Mutations in a minibinder directed at a DUF2844 domain-containing protein

A loop leucine, flanked by a histidine and an arginine, marked the site on the target, a DUF2844 domain-containing protein from a Gammaproteobacteria bacterium. All structures were predicted, and every binding outcome was computed from them rather than measured.

Target sequence: MTPLSSQRVRAFARLLAPIALSVALPSITQAALGGTEASVEVDRVRMKAALKTSQTALYTVHEMQTPSGITVREFVSPAGVVFAVTWQGPFMPDLRQTLGAYFPIFQTAPPTARFGHSHLMVERSDLVVRSGGHLRSFFGLAYVPRLVPAGVAADQLK

Starting binder sequence: NDEDYDFQYFFYKFFRRNKGEKNRERLEKLFIKAFREKFPDEDFDEEEIKRFFESFYKMYVPA

Predicted complex (target, then binder):
Amino acid sequence: MTPLSSQRVRAFARLLAPIALSVALPSITQAALGGTEASVEVDRVRMKAALKTSQTALYTVHEMQTPSGITVREFVSPAGVVFAVTWQGPFMPDLRQTLGAYFPIFQTAPPTARFGHSHLMVERSDLVVRSGGHLRSFFGLAYVPRLVPAGVAADQLK
Amino acid sequence: NDEDYDFQYFFYKFFRRNKGEKNRERLEKLFIKAFREKFPDEDFDEEEIKRFFESFYKMYVPA
């Protein structure tokens, strides 16, 4: 009555568990960094921002203006991925949203930046973040070195 | 030295020193007090300080 069904259930549960764990982390809530160009509209809605789009020969810029006066720019490569973000305004943006899947790297990185000039820096092979400014006048930049298109000086983006 | 003028370092240190406080409302009250003690001559109303708290709370406190 019970032996055959118990053995089948246990065997299937073992085989399915590793696969289910792999699927459970799609990071679909991912915003800016590492997101697709389609995710820019998700970001705009979350920020309640006005959107302005412009193109260069090397990338597309999506500029978002929040009601709180923050300007956020998302830089999309020809491969269709957001490789950099910048911000400027009277408050910090939501970095959980802005850095997306790369936020945990930022959050756990040791703060080795110089603080004497109002800068916070994270410099890793998988993420660069520079955040600075003064109260009511913050600015910053984040990019993923591997995602930066050829010919782009990501550390000079504004 | 200019180290005392580094606003982001002040925020970082605050959340590191208070990482044991899990109640967000209590942490916010502590932040407002520390902020006013650090910047006593600055003209910030409480709502501005709360918005700074929210920004850096999201940055430094795990979800």

That leucine, target L135, initially met binder F7, F11, F35, F44 and F52. The binder's third helix lay across target F91, M92, L95 and F106. All mutations were in the 63-residue binder, so higher residue numbers always denote the target. Each mutant was made from and compared with the incumbent, the best design up to that point.

(1) F to N at position 7, Y to Q at 12, F to Y at 52 and K to A at 58 left predicted binding unchanged. A58 lost the salt bridge to target D94 and a backbone hydrogen bond to R96, while N7 and Y52 gained hydrogen bonds to the backbones of L135 and R136, respectively. Gains may have offset losses. The starting design remained the incumbent.

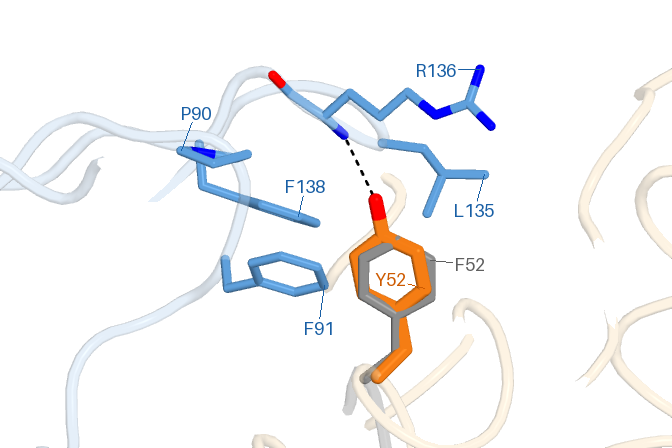
F to Y at position 52, with the old side chain gray, the new one orange and target residues, including F91, L135 and R136, blue. Throughout, dashed lines are the polar contacts of just the one model drawn; the text follows the consensus of the predictions, so the two can differ.

(2) With F to V at position 7, F to L at 44, R to M at 51 and A to R at 63, the mutant ranked about the same and was set aside. V7 added target F138 and M51 kept F91, but L44 and binder F11 lost L135. R63 placed a positive charge beside target R96.

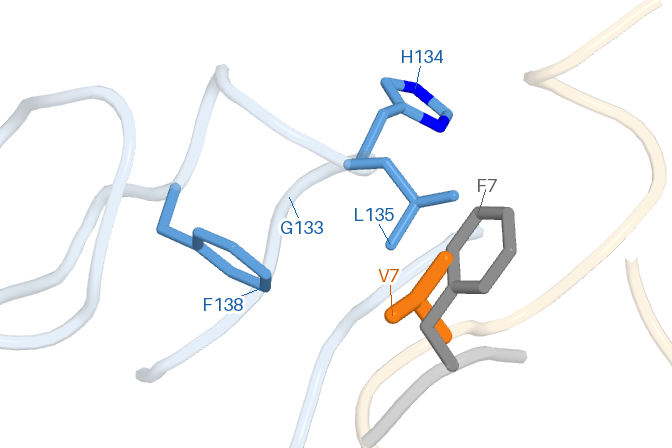
F to V at position 7, beside target H134, L135 and F138.

(3) D to N at position 4 and F to H at 52 were predicted to boost binding, and both were carried forward. Position 4, previously without a stable partner, met target H134, as did binder Y5. H52 gave up L135 but kept F91 and F138, aromatic neighbors that can suit a histidine ring. Neither mutation was tested alone.

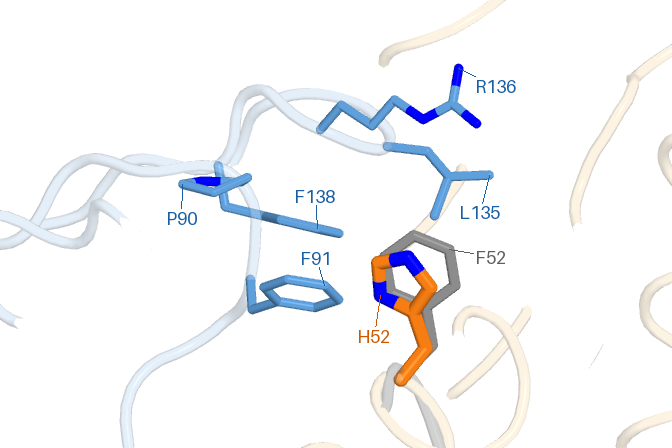
F to H at position 52, among target F91, L135 and F138.

(4) After Y to V at position 5, Q to T at 8 and F to Y at 44, the modelled interaction got weaker, and the incumbent stayed. T8 lacked the glutamine's hydrogen bonds to target S131 and the G132 backbone. V5 lost S118 and only grazed G133 and H134. Y44 kept the same partners, so the shorter side chains seemed the likelier cause.

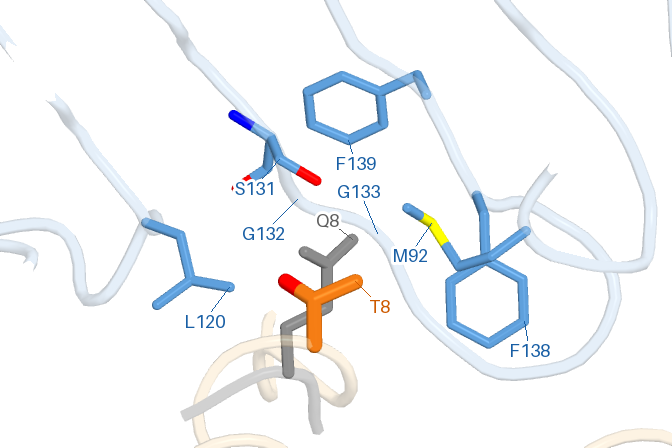
Q to T at position 8, near target L120, S131, G132 and F138.

(5) Q to V at position 8, F to L at 35 and M to I at 59 improved predicted binding, giving a new incumbent. V8 also lacked the glutamine's hydrogen bonds but stayed against target S131, G132 and F138, while binder D6 and F7 gained hydrogen bonds to the G133 backbone. Unlike threonine, valine has no hydroxyl to satisfy, which may have suited this partly nonpolar surface. L35 lost target L135, and I59 lost M92 but kept L95 and F106. Individual contributions were unresolved.

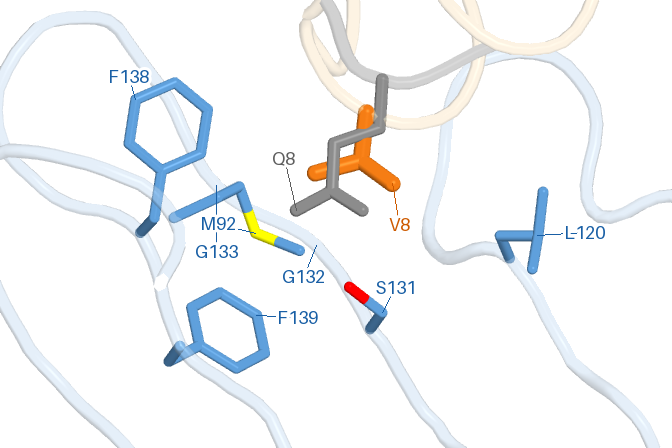
Q to V at position 8, near target S131, G132, G133 and F138.

(6) D to L at position 2 and K to M at 58 made no appreciable difference to predicted binding and were not retained. L2 merely brushed target H134. M58 lost the backbone hydrogen bond to R96 but still rested against it, suggesting that an uncharged chain could serve here.

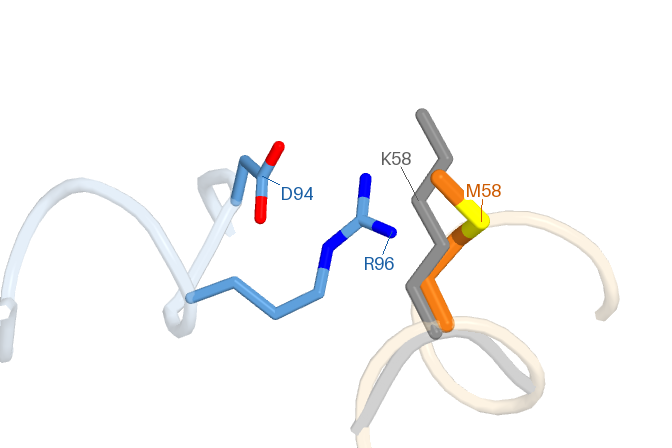
K to M at position 58, with target D94 and R96.

(7) The mutant with E to K at position 48 and K to E at 58 ranked level with the incumbent, which stayed. K48 kept target F91 but replaced the salt bridge to R136 with a pairing of like charges. E58 left R96 and sat near the acidic D94. These contacts did not explain the tolerance, although water can screen exposed charges.

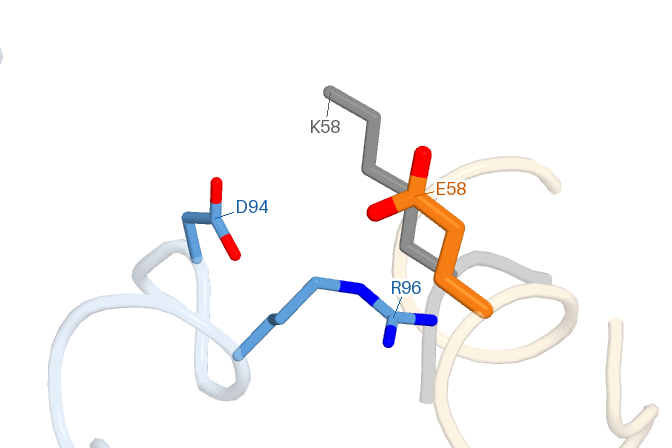
K to E at position 58, with target D94 and R96.

(8) E to D at position 42, F to E at 44, E to D at 48 and H to K at 52 sharply reduced predicted binding and were discarded. E44 lost target L135, K52 lost F91, and the shorter D48 scarcely reached F91. The R136 salt bridge passed to binder D42, and binder D6 lost G132 and G133. Replacing two rings with charged groups beside a hydrophobic patch was plausibly costly.

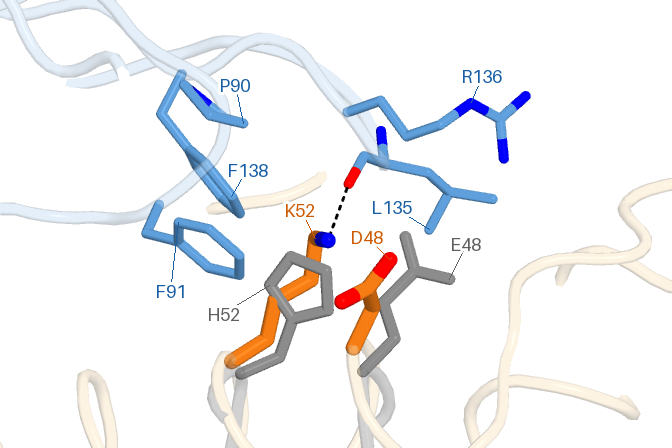
H to K at position 52 and E to D at 48, with target F91, L135, R136 and F138.

(9) Predicted binding was unchanged by R to Q at position 51, S to E at 55 and P to L at 62, and the incumbent stood. Q51 still lay against target F91. E55 lost the serine's hydrogen bond to the M92 backbone, while the L62 backbone gained one to Q107, perhaps in compensation.

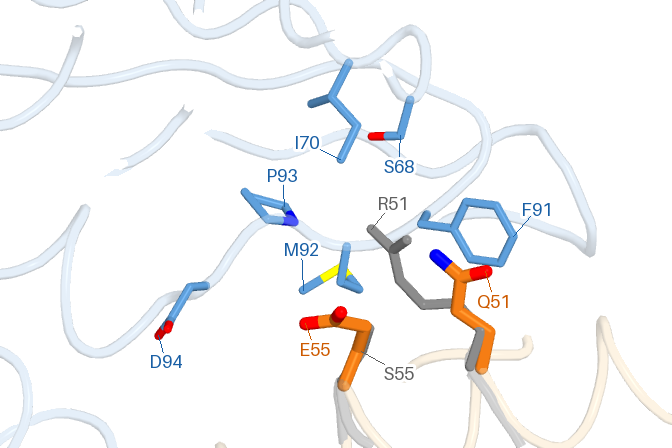
R to Q at position 51 and S to E at 55, near target F91, M92 and D94.

(10) Y to Q at position 5, V to M at 8 and F to V at 44 left the modelled interaction about as strong, without displacing the incumbent. The longer M8 added target M92 and L120. This nonpolar contact may have balanced the loss of H134 by Q5, the looser fit of V44 against L135 and the lost hydrogen bonds to G133.

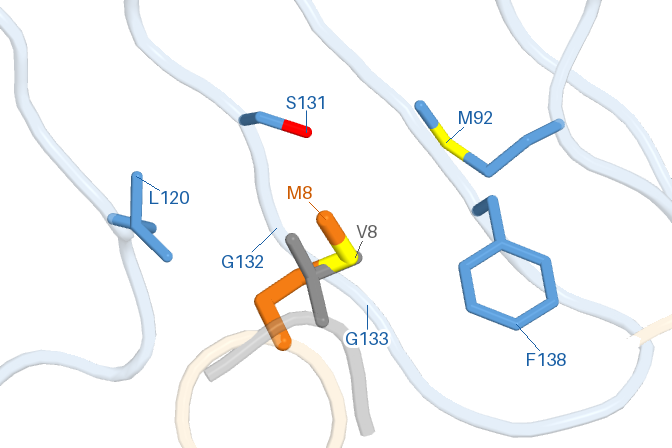
V to M at position 8, among target M92, L120 and F138.

(11) F to L at position 44 and Y to L at 57 gave a similar rank and were not kept. Leucine preserved the contact with target L135, suggesting that position 44 needed no aromatic ring. Neither residue at 57 engaged the target consistently.

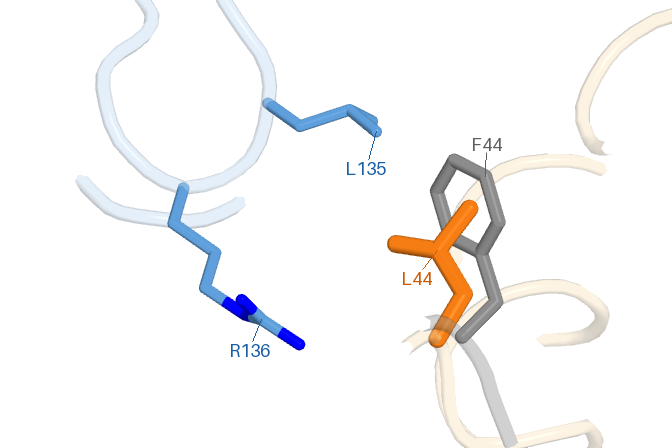
F to L at position 44, beside target L135 and R136.

(12) Carrying E to F at position 42 and H to L at 52, this mutant was predicted to bind more weakly and was dropped. F42 made new contacts with target L135 and R136, but L52 lost F91 and binder D6 lost S118, G132 and G133. Extra bulk on one side of the target loop may have disturbed the fit on the other.

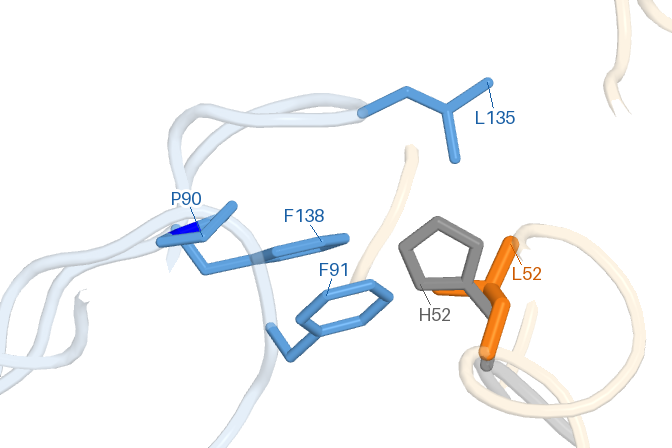
H to L at position 52, among target F91, L135 and F138.

(13) E to D at position 42 and F to V at 44 neither boosted nor diminished predicted binding, so the incumbent remained. D42 only skimmed target L135, while V44 maintained the phenylalanine's contact with it. A small hydrophobic side chain apparently sufficed.

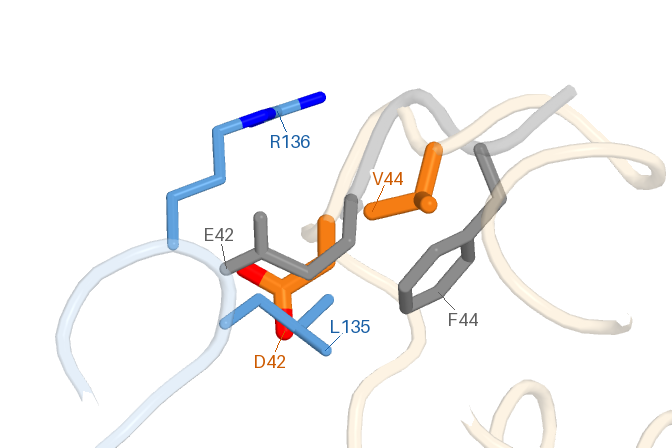
F to V at position 44 and E to D at 42, beside target L135 and R136.

(14) The combination of D to L at position 6, Y to R at 9 and V to Q at 61 ranked lower and was not retained. L6 lost the aspartate's contacts with target S118, G132 and G133. Binder F7 lost its G133 hydrogen bond, and V8 left S131 and F138, suggesting that the first helix had shifted. R9 stayed peripheral, and new backbone hydrogen bonds from Q61 to target Q107 and N4 to G133 did not compensate.

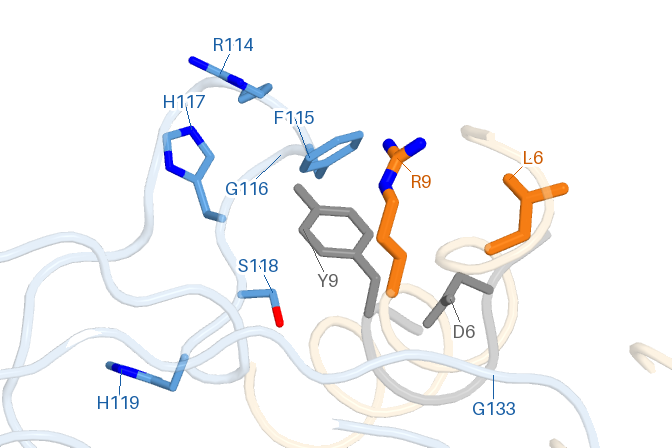
D to L at position 6 and Y to R at 9, near target F115, S118 and G133.

(15) D to H at position 6, F to T at 7, V to S at 8 and R to W at 51 were predicted to diminish binding, leaving the incumbent in place. H6 disengaged, T7 lost target G133 and F138, and S8 exchanged S131, G132 and F138 for L120. These losses probably outweighed the contact that W51 added with S68 and a restored salt bridge between binder K58 and target D94.

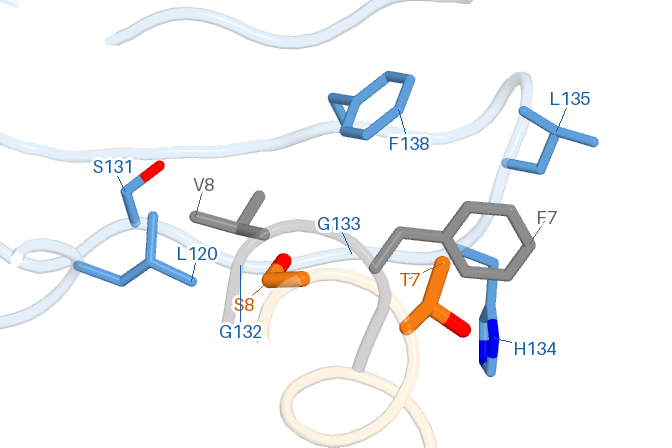
V to S at position 8 and F to T at 7, with target L120, G133 and F138.

(16) With Y to M at position 5, D to A at 43, E to A at 48 and Y to P at 60, the mutant ranked far lower and was discarded. It could not be placed reliably on the target, so its contacts were unknown. Previously Y5 had bonded to target H134, and D43 and E48 to R136. Because the E48 salt bridge had been dispensable in mutant 7, distortion of the third helix by proline was a plausible, unproven cause.

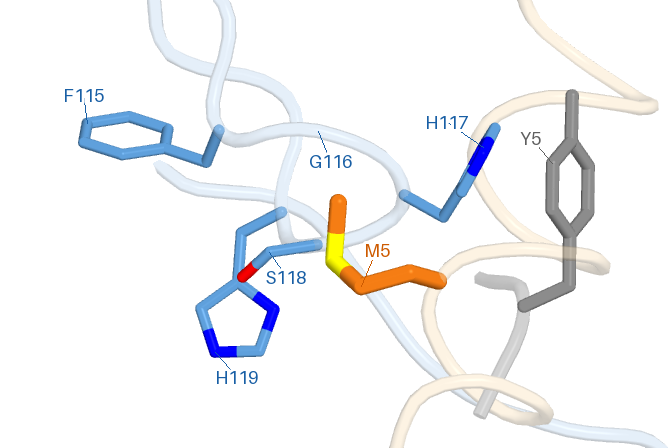
Y to M at position 5, with the mutant laid onto the incumbent's pose, near target F115, H117 and S118.

(17) H to T at position 52 and A to Y at 63 left predicted binding unchanged and were not adopted. T52 kept target L135 and F138 but lost F91, so that loss alone seemed unlikely to explain mutants 8 and 12. New contacts of Y63 with target R96, and of binder S55 and I59 with M92, may have compensated.

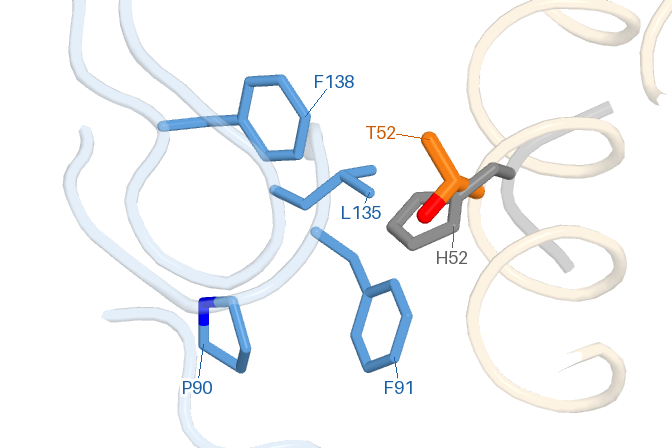
H to T at position 52, among target F91, L135 and F138.

(18) N to Q at position 1, E to P at 3, F to Y at 7 and E to D at 42 yielded a mutant predicted to bind more tightly, which became the incumbent. Y7 kept the phenylalanine's backbone hydrogen bond and its contacts with target H134, L135 and F138, and also settled against G133. Q1 remained free, P3 grazed H117 and S118, and D42 brushed L135. A closer tyrosine fit or a stiffer amino terminus could have contributed, but neither was isolated.

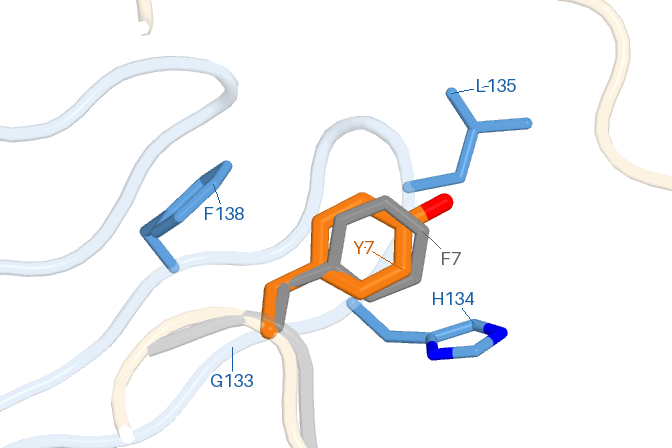
F to Y at position 7, beside target G133, H134, L135 and F138.

Mutant 18, which inherited the mutations of mutants 3 and 5, was the best design overall. It ranked far higher than the start, and its interface was predicted with confidence.

Final binder sequence: QDPNYDYVYFFYKFFRRNKGEKNRERLEKLFIKALREKFPDDDFDEEEIKRHFESFYKIYVPA

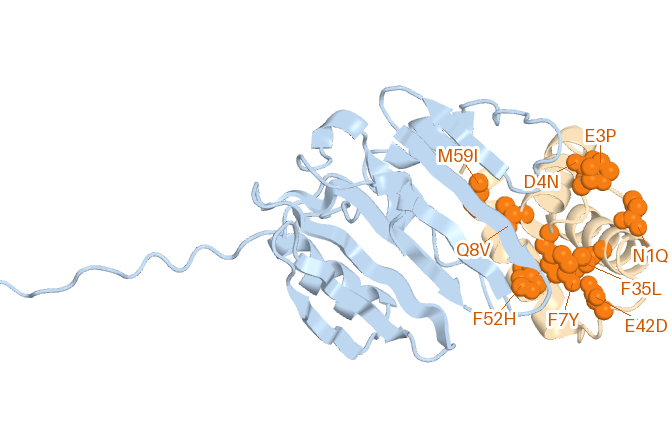
The final complex, with the target pale blue, the binder pale orange and side chains that differ from the start as orange spheres.

The predictions favored a binder with positions 6 to 8 fitted closely to the target segment from S131 to F138. This meant aspartate at 6 bonding to the G133 backbone, an aromatic residue at 7 against H134, L135 and F138, and nonpolar valine or methionine at 8. They also favored a hydrophobic residue at 44 against L135, histidine at 52 against F91 and F138 (threonine was tolerated), phenylalanine at 56 against M92 and F138, and isoleucine at 59 against L95, F103 and F106. Charge at 48, 51 and 58 appeared to matter little. Because mutations always came in groups, the features to avoid were inferred: leucine or histidine at 6, small hydroxyl side chains at 8, charged residues at both 44 and 52, phenylalanine at 42 paired with leucine at 52, and proline in the third helix.